# Mutating a nanobody against a helix-turn-helix DNA binding domain protein

The target, a helix-turn-helix DNA binding domain protein: MPTMTAVATNSPLPTHAKKLTAGQVAELFGVRVETVRRWADAGKIPCTRTLGGDRRFDPAMVQRILHEAAAA

The starting nanobody, numbered sequentially along its chain: EVQLVESGGGLVQPGGSLTLSCAASGSTEAILRMAWYRQAPGKKRELVAGILINGVTRYADSVKGRFTISRDNAKNSVYLQMNSLRAEDTAVYYCAVQDVGRTRPNHWGQGTLVTVSS

Modelled complex:
């Protein structure tokens, strides 16, 4: 469990990458964006929602899914 | 639930070729990876080749250059072209599916026997 200590700046806590949209995830998996939305709605891939209701995906989680599927 | 139907196994001479086919039906919308595994008598089941929905492939070292995996996403089907077959390729070959969100295959076919013998 890493300690998420803020860097002494005005910026929020460091992140490794910005969250991905469903469209960006779709590009990584090579699928239509509606497929990613169906996966998210079915609970197959975790996401969060913005205040406007848009889905956001953690890039590290997405890369882990792709790497684990390739390694299996 | 997903049903997998394999075909194409049989008896072939060394140096010969076979094509295995597997069609997935049922709840196929979550399929991320389709793959072929094999199990020879007295050996553990091993991955032969896998293909992700985006077309990225992986092969066991023992089959590289001889086997080619492909998939038709519209038909939810996966194929294994096996060339330059050797006696050590003799095994039951299993089609396997891994849904998104899983860490290993969660649907398996019944298997199709491939025998490579003079």
């Amino acid at each position: 469990m890493p300690t998420m200590t803020a860097v002494a700046t005005n910026s929020p806590l460091p992140t490794h990458a910005k969250k991905l949209t469903a469209g960006q995830v779709a590009e990584l998996f090579g699928v239509r964006v509606e497929t990613v939305r169906r996966w998210a709605d079915a609970g197959k891939i975790p996401c969060t929602r913005t205040l406007g209701g848009d889905r956001r995906f953690d890039p590290a989680m997405v890369q882990r899914i792709l790497h684990e599927a390739a390694a299996a | 639930e997903v049903q997998l139907v394999e075909s194409g196994g049989g008896l072939v001479q060394p140096g010969g070729s076979l094509t295995l086919s597997c069609a997935a039906s049922g709840s196929t919308e979550a399929i991320l990876r389709m793959a072929w595994y094999r199990q020879a008598p007295g050996k553990k089941r091993e991955l032969v080749a896998g293909i992700l929905i985006n077309g990225v492939t992986r092969y066991a070292d023992s089959v590289k250059g001889r086997f080619t995996i492909s998939r038709d996403n519209a038909k939810n089907s996966v194929y294994l072209q096996m060339n330059s077959l050797r006696a050590e390729d003799t095994a039951v070959y299993y089609c396997a599916v891994q849904d998104v969100g899983r860490t290993r295959p969660n649907h398996w076919g019944q298997g199709t026997l491939v025998t490579v013998s003079s």

Every structure and binding outcome here comes from prediction, not from measurement.

## Design 1: E29D, I53G, R58K

Predicted binding after E29D, I53G and R58K is stronger than at the start. In CDR1, D29 keeps the backbone hydrogen bond to target W39 and adds a salt bridge with target R38. In CDR2, G53 gives up isoleucine's packing against target V31 and only grazes target F29 and G30. K58 retains arginine's packing and hydrogen bond at target A71 but leaves target A70.

The new charge pair is a plausible source of the gain, though the three effects cannot be separated. This design becomes the running best.

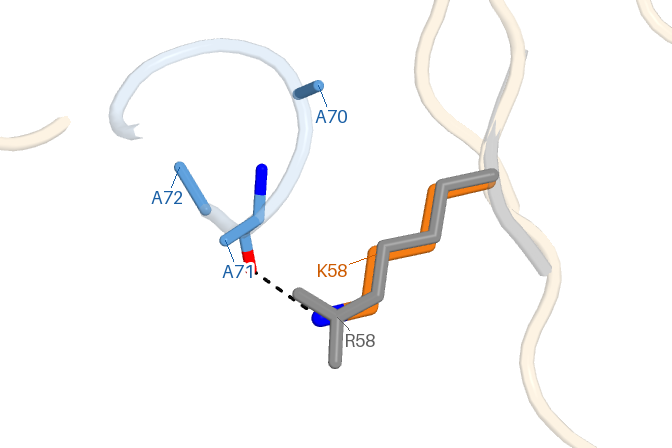
R58K beside target A70, A71 and A72, with the old side chain in gray, the new one in orange and target residues in blue. Only one of the repeated predictions is pictured each time, with dashes for its possible hydrogen bonds; the discussion ignores those that don't recur across predictions.

## Design 2: D29E, L32Y, L52P

Here's the deal with the D29E, L32Y and L52P variant: it is predicted to bind far worse. In the running best, D29 pairs with target R38, L32 rests against target F29 and A69, and L52 covers target A69 and A70. The variant has no reliable placement on the target, so no contacts reveal which mutation is responsible. The combination is dropped.

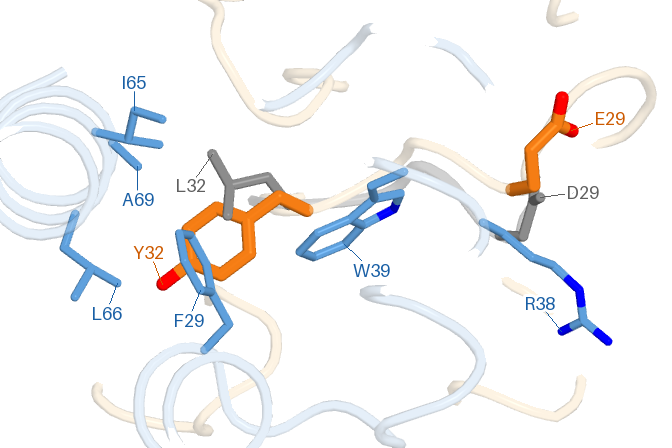
L32Y and D29E with target F29, R38, W39, I65, L66 and A69.

## Design 3: L32Y

The computed verdict on L32Y alone: strongly beneficial. Leucine at this CDR1 position touches target F29 and A69. Tyrosine lies against target F29, W39 and L66 and hydrogen bonds to the backbone of F29. In CDR3, D99 gains a salt bridge with target K44 and V100 reaches target F29, although binder R33 loses its hydrogen bond to target A69, and binder N54 its bonds to target L28 and F29.

Tyrosine probably suits this patch because its ring meets aromatic and aliphatic side chains while its hydroxyl can satisfy a backbone group. The loss in design 2 therefore seems to involve D29E, L52P or both. L32Y joins the running best.

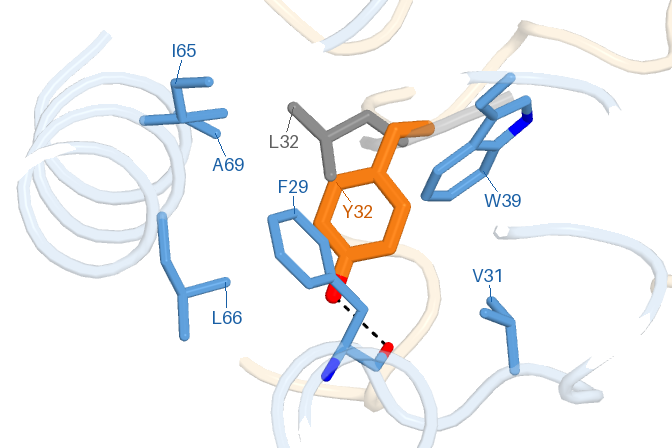
L32Y among target F29, V31, W39, I65, L66 and A69.

## Design 4: L52I

Modelled binding after L52I is much weaker. In CDR2, L52 sits against A69 and A70 on a target helix, whereas the isoleucine variant yields no dependable complex. The two side chains are equal in size, so shape is the likely issue: isoleucine branches closer to the backbone. L52 stays.

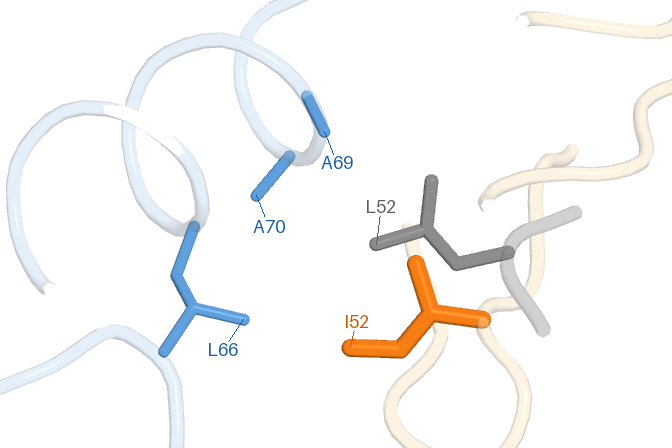
L52I next to target L66, A69 and A70.

## Design 5: D29Q

The D29Q variant is expected to bind the target far worse. Glutamine preserves the backbone hydrogen bond to target W39, but aspartate's salt bridge and packing with target R38 give way to a hydrogen bond. Binder Y32 picks up target A69, which does not compensate. Negative charge opposite the arginine appears to matter, and D29 is retained.

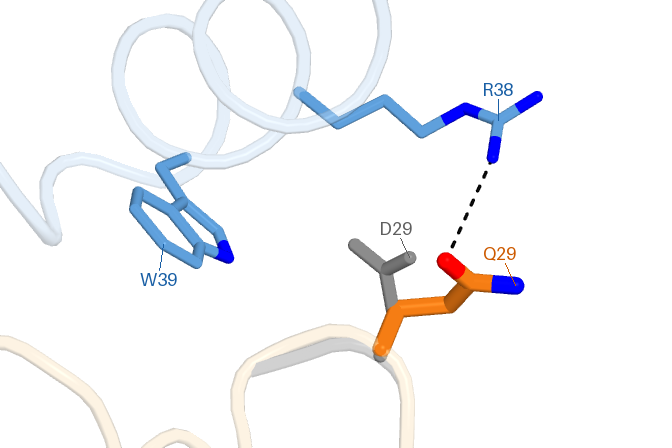
D29Q with target R38 and W39.

## Design 6: Q98I

For Q98I, the predicted verdict is strongly detrimental. Q98 in CDR3 only brushes target A72, and isoleucine makes no consistent contact with the target. So small a change in contacts does not explain so large a loss. The running best is unchanged.

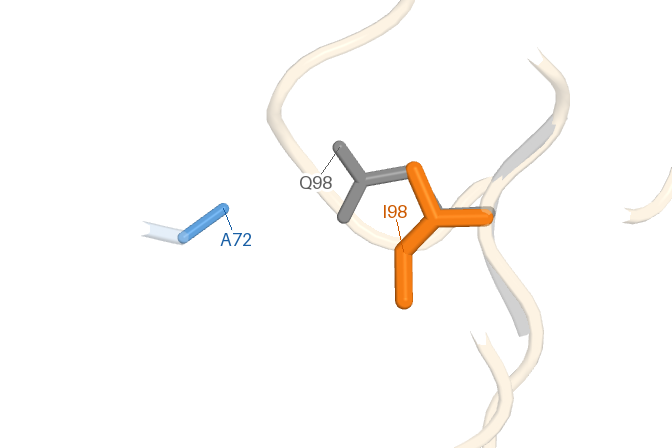
Q98I and target A72.

## Design 7: D29K, Y32F, V100W

Binding after D29K, Y32F and V100W is computed to be much weaker, and the complex cannot be modelled with confidence. Each mutation could hurt. Lysine puts a positive charge where D29 pairs with target R38. Phenylalanine lacks the hydroxyl that Y32 can offer the backbone of target F29. Tryptophan may crowd the space V100 occupies against target F29, W39 and K44. None is carried forward.

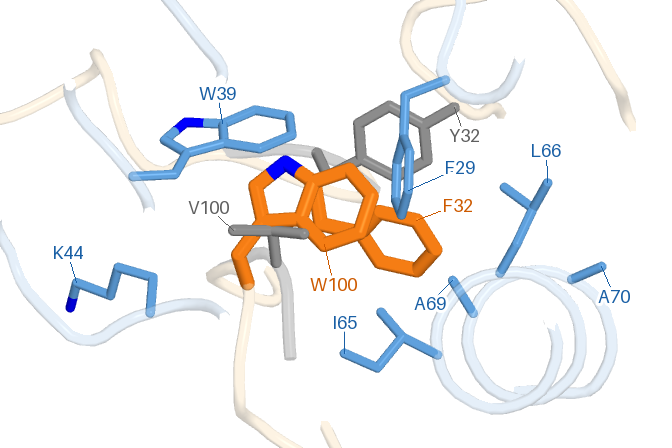
V100W and Y32F, laid onto the earlier design's pose, with target residues including F29, W39, K44 and L66.

## Design 8: L52W

Here's how the L52W variant fares: its predicted binding is far worse. Leucine's contact with target A69 and A70 gives way to an uncertain binding position. Tryptophan may be too bulky to lie against these alanines, though the isoleucine result suggests that size is only part of the requirement. The running best keeps L52.

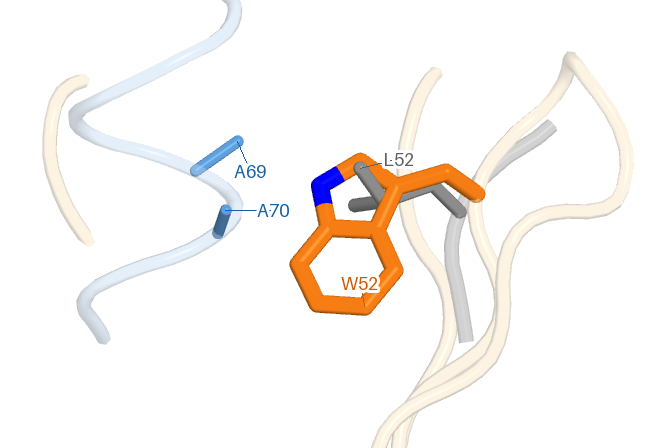
L52W beside target A69 and A70.

## Design 9: K58W, G101V, T103V

The computed verdict on K58W, G101V and T103V together: very harmful. In the running best, K58 hydrogen bonds to the backbone of target A71. In CDR3, G101 skims target K44 and I65, and T103 skims target E68 and A72. No trustworthy arrangement emerges for the variant. Losing lysine's amine or glycine's flexibility could be the cause, but neither is isolated, and all three mutations are discarded.

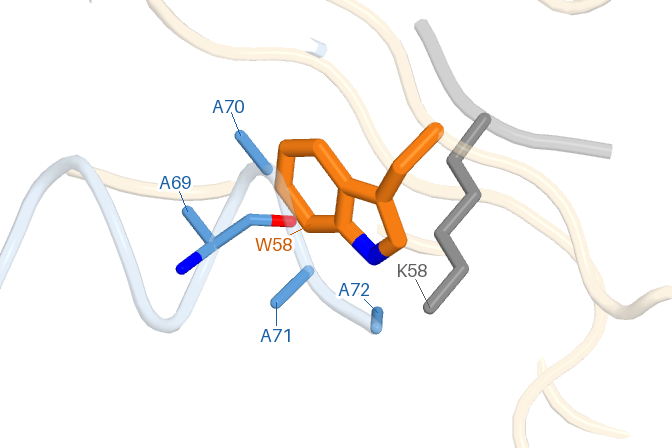
K58W with target A69, A70, A71 and A72.

## Design 10: L52F

Predicted binding after L52F is much weaker. With phenylalanine replacing the leucine that meets target A69 and A70, the nanobody again has no well-defined position. Isoleucine, tryptophan and phenylalanine are all hydrophobic, so the site seems to select leucine's particular shape. L52 remains.

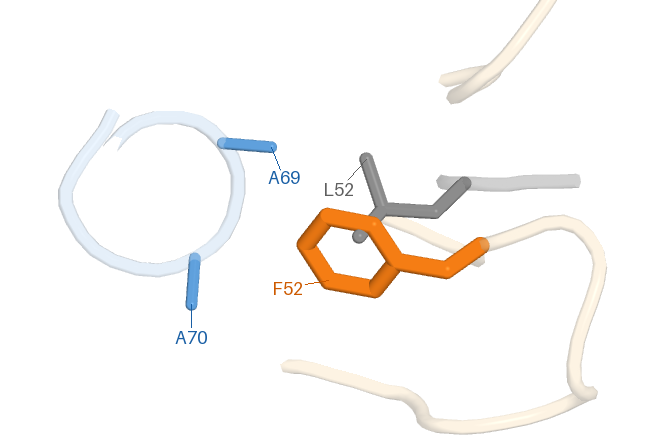
L52F alongside target A69 and A70.

## Design 11: D29E, A30L, G53K

The variant with D29E, A30L and G53K is modelled as binding far worse, with no reliable complex to inspect. All three mutations enlarge a binder residue: D29 at target R38 and W39, A30 against target K44, and G53 near target F29 and G30. Crowding is a reasonable guess, but it cannot be assigned to any one position. The running best stands.

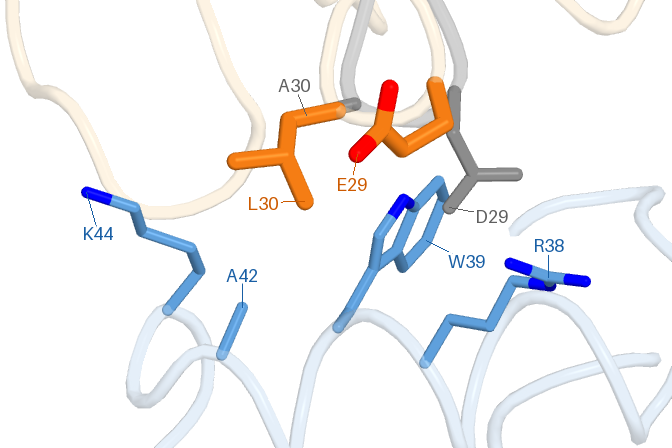
D29E and A30L near target R38, W39, A42 and K44.

## Design 12: Y32V, L52F, G53T

For Y32V, L52F and G53T, the predicted verdict is strongly detrimental. V32 still touches target F29 and W39 but lacks tyrosine's hydrogen bond and its reach to target L66. F52 meets that leucine instead of target A69 and A70. T53 hydrogen bonds to the backbone of target F29, which glycine only grazes, and binder N54 regains its bonds to target L28 and F29.

Meanwhile, binder R33 and K58 lose their hydrogen bonds to the target's C-terminal end, and binder D99 loses its salt bridge. New bonds in one region apparently cannot repay losses across the rest, and the design is set aside.

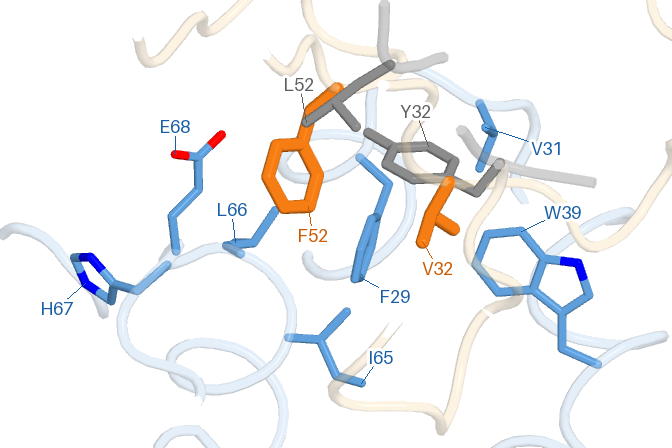
Y32V and L52F with target residues including F29, W39 and L66.

## Design 13: R33I

Computed binding after R33I is much weaker. R33 in CDR1 lies against target A72 and hydrogen bonds to its backbone. Isoleucine instead touches target A69, as binder Y32 now also does. A hydrocarbon side chain cannot donate a hydrogen bond, which probably costs the nanobody an anchor at the end of the target chain. R33 is kept.

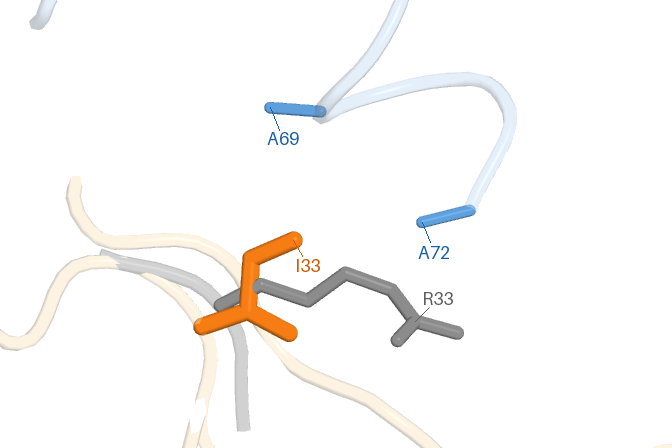
R33I with target A69 and A72.

## Design 14: G53L

Here's the deal with G53L: the variant is predicted to bind far worse. Where glycine scarcely meets target F29 and G30, leucine reaches target V31 and W39, and binder Y32, N54 and T103 also gain packing. However, D29 loses its salt bridge with target R38, Y32 its hydrogen bond to target F29, and L52 its contact with target A70.

The added bulk seems to shift the interface away from more valuable interactions, so extra packing is no guarantee of improvement. G53 stays.

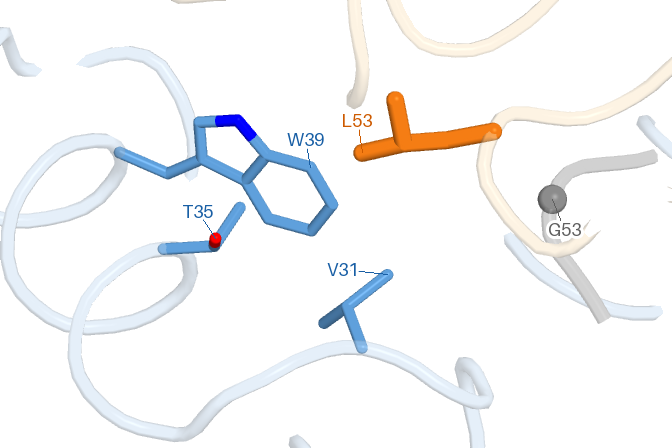
G53L beside target V31, T35 and W39.

## Design 15: D99Y

The modelled verdict on D99Y: very harmful. Aspartate forms a salt bridge with target K44, and the tyrosine variant cannot be placed with any certainty. The missing charge is a likely cause, although the ring's bulk may contribute. The running best retains D99.

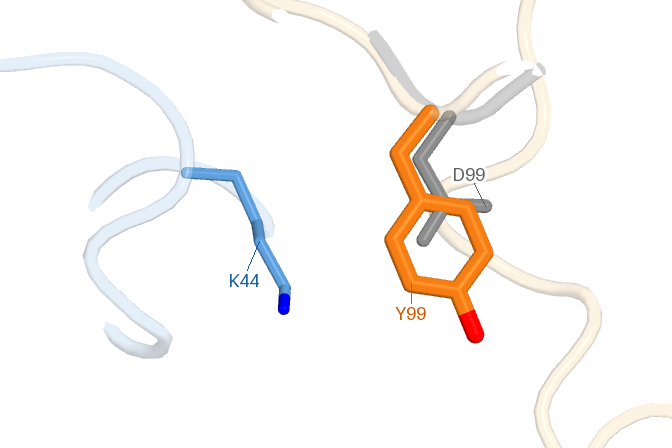
D99Y and target K44.

## Design 16: V100T

Binding after V100T is expected to be much weaker. Valine nestles against target F29, W39 and K44, while threonine leaves the complex unresolved. The two have nearly the same shape, with a hydroxyl replacing a methyl group, which points to a penalty for burying a polar group against aromatic rings. V100 remains.

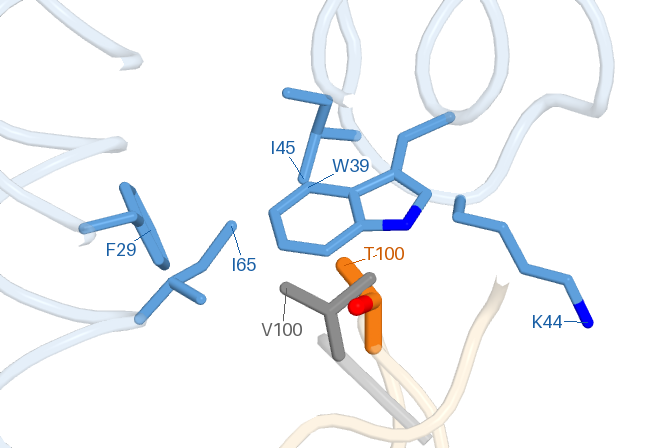
V100T, laid onto the earlier design's pose, with target F29, W39, K44, I45 and I65.

## Design 17: Q98M

The Q98M variant is predicted to bind the target better. Glutamine only brushes target A72, whereas methionine settles against both A69 and A72. Binder R33 recovers its hydrogen bond to the backbone of target A69, and binder N54 its bonds to the backbone of target L28 and F29.

Isoleucine is also nonpolar but fares poorly here, so methionine's advantage probably lies in a longer, unbranched chain that can reach the alanines. Q98M joins the running best.

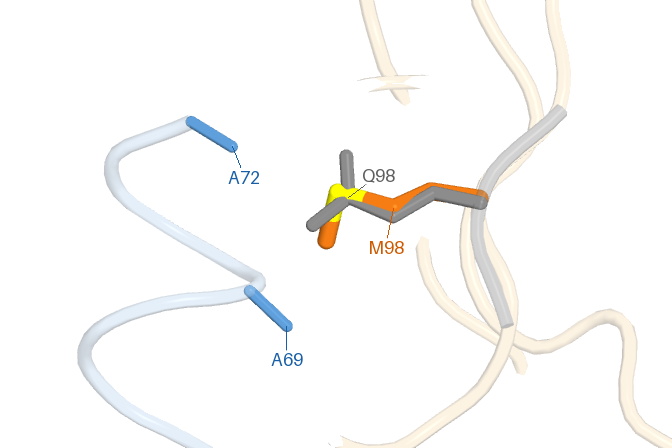
Q98M next to target A69 and A72.

## The overall best

Design 17 is the best overall, with far stronger predicted binding than the starting nanobody. It carries E29D, L32Y, I53G, R58K and Q98M.

Its sequence: EVQLVESGGGLVQPGGSLTLSCAASGSTDAIYRMAWYRQAPGKKRELVAGILGNGVTKYADSVKGRFTISRDNAKNSVYLQMNSLRAEDTAVYYCAVMDVGRTRPNHWGQGTLVTVSS

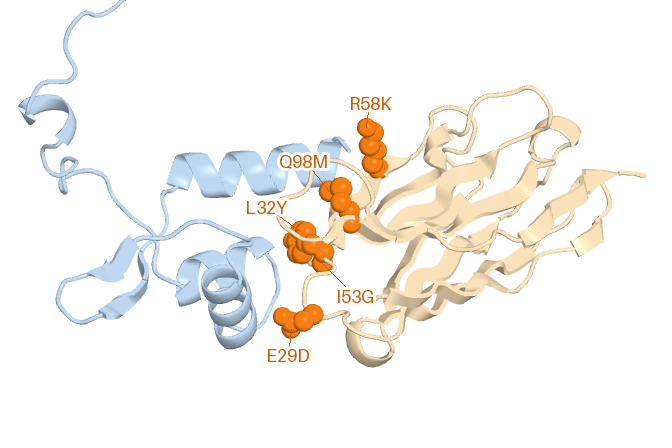
The whole final complex, with the target in pale blue, the binder in pale orange and side chains that differ from the start as orange spheres.

## What this target wants from a binder

At the hydrophobic patch around target F29, W39 and L66, the predictions favor tyrosine at binder position 32, combining a ring with a hydrogen bond, and a small nonpolar valine at 100. Nearby, they favor aspartates at binder positions 29 and 99 to pair with target R38 and K44.

The target's C-terminal alanines, A69 to A72, offer small nonpolar side chains and accessible backbone. Here the favored binder residues are leucine at 52 and a flexible methionine at 98 for packing, with R33 and K58 as hydrogen bond donors. Binder N54 holds the backbone of target L28 and F29.

The predictions argue against removing either negative charge, taking the donor from binder position 33, making 100 polar or adding bulk at 53. They also disfavor isoleucine at 52 or 98 and aromatic rings at 52: against this target, a hydrophobic side chain appears to help only when its shape and reach fit.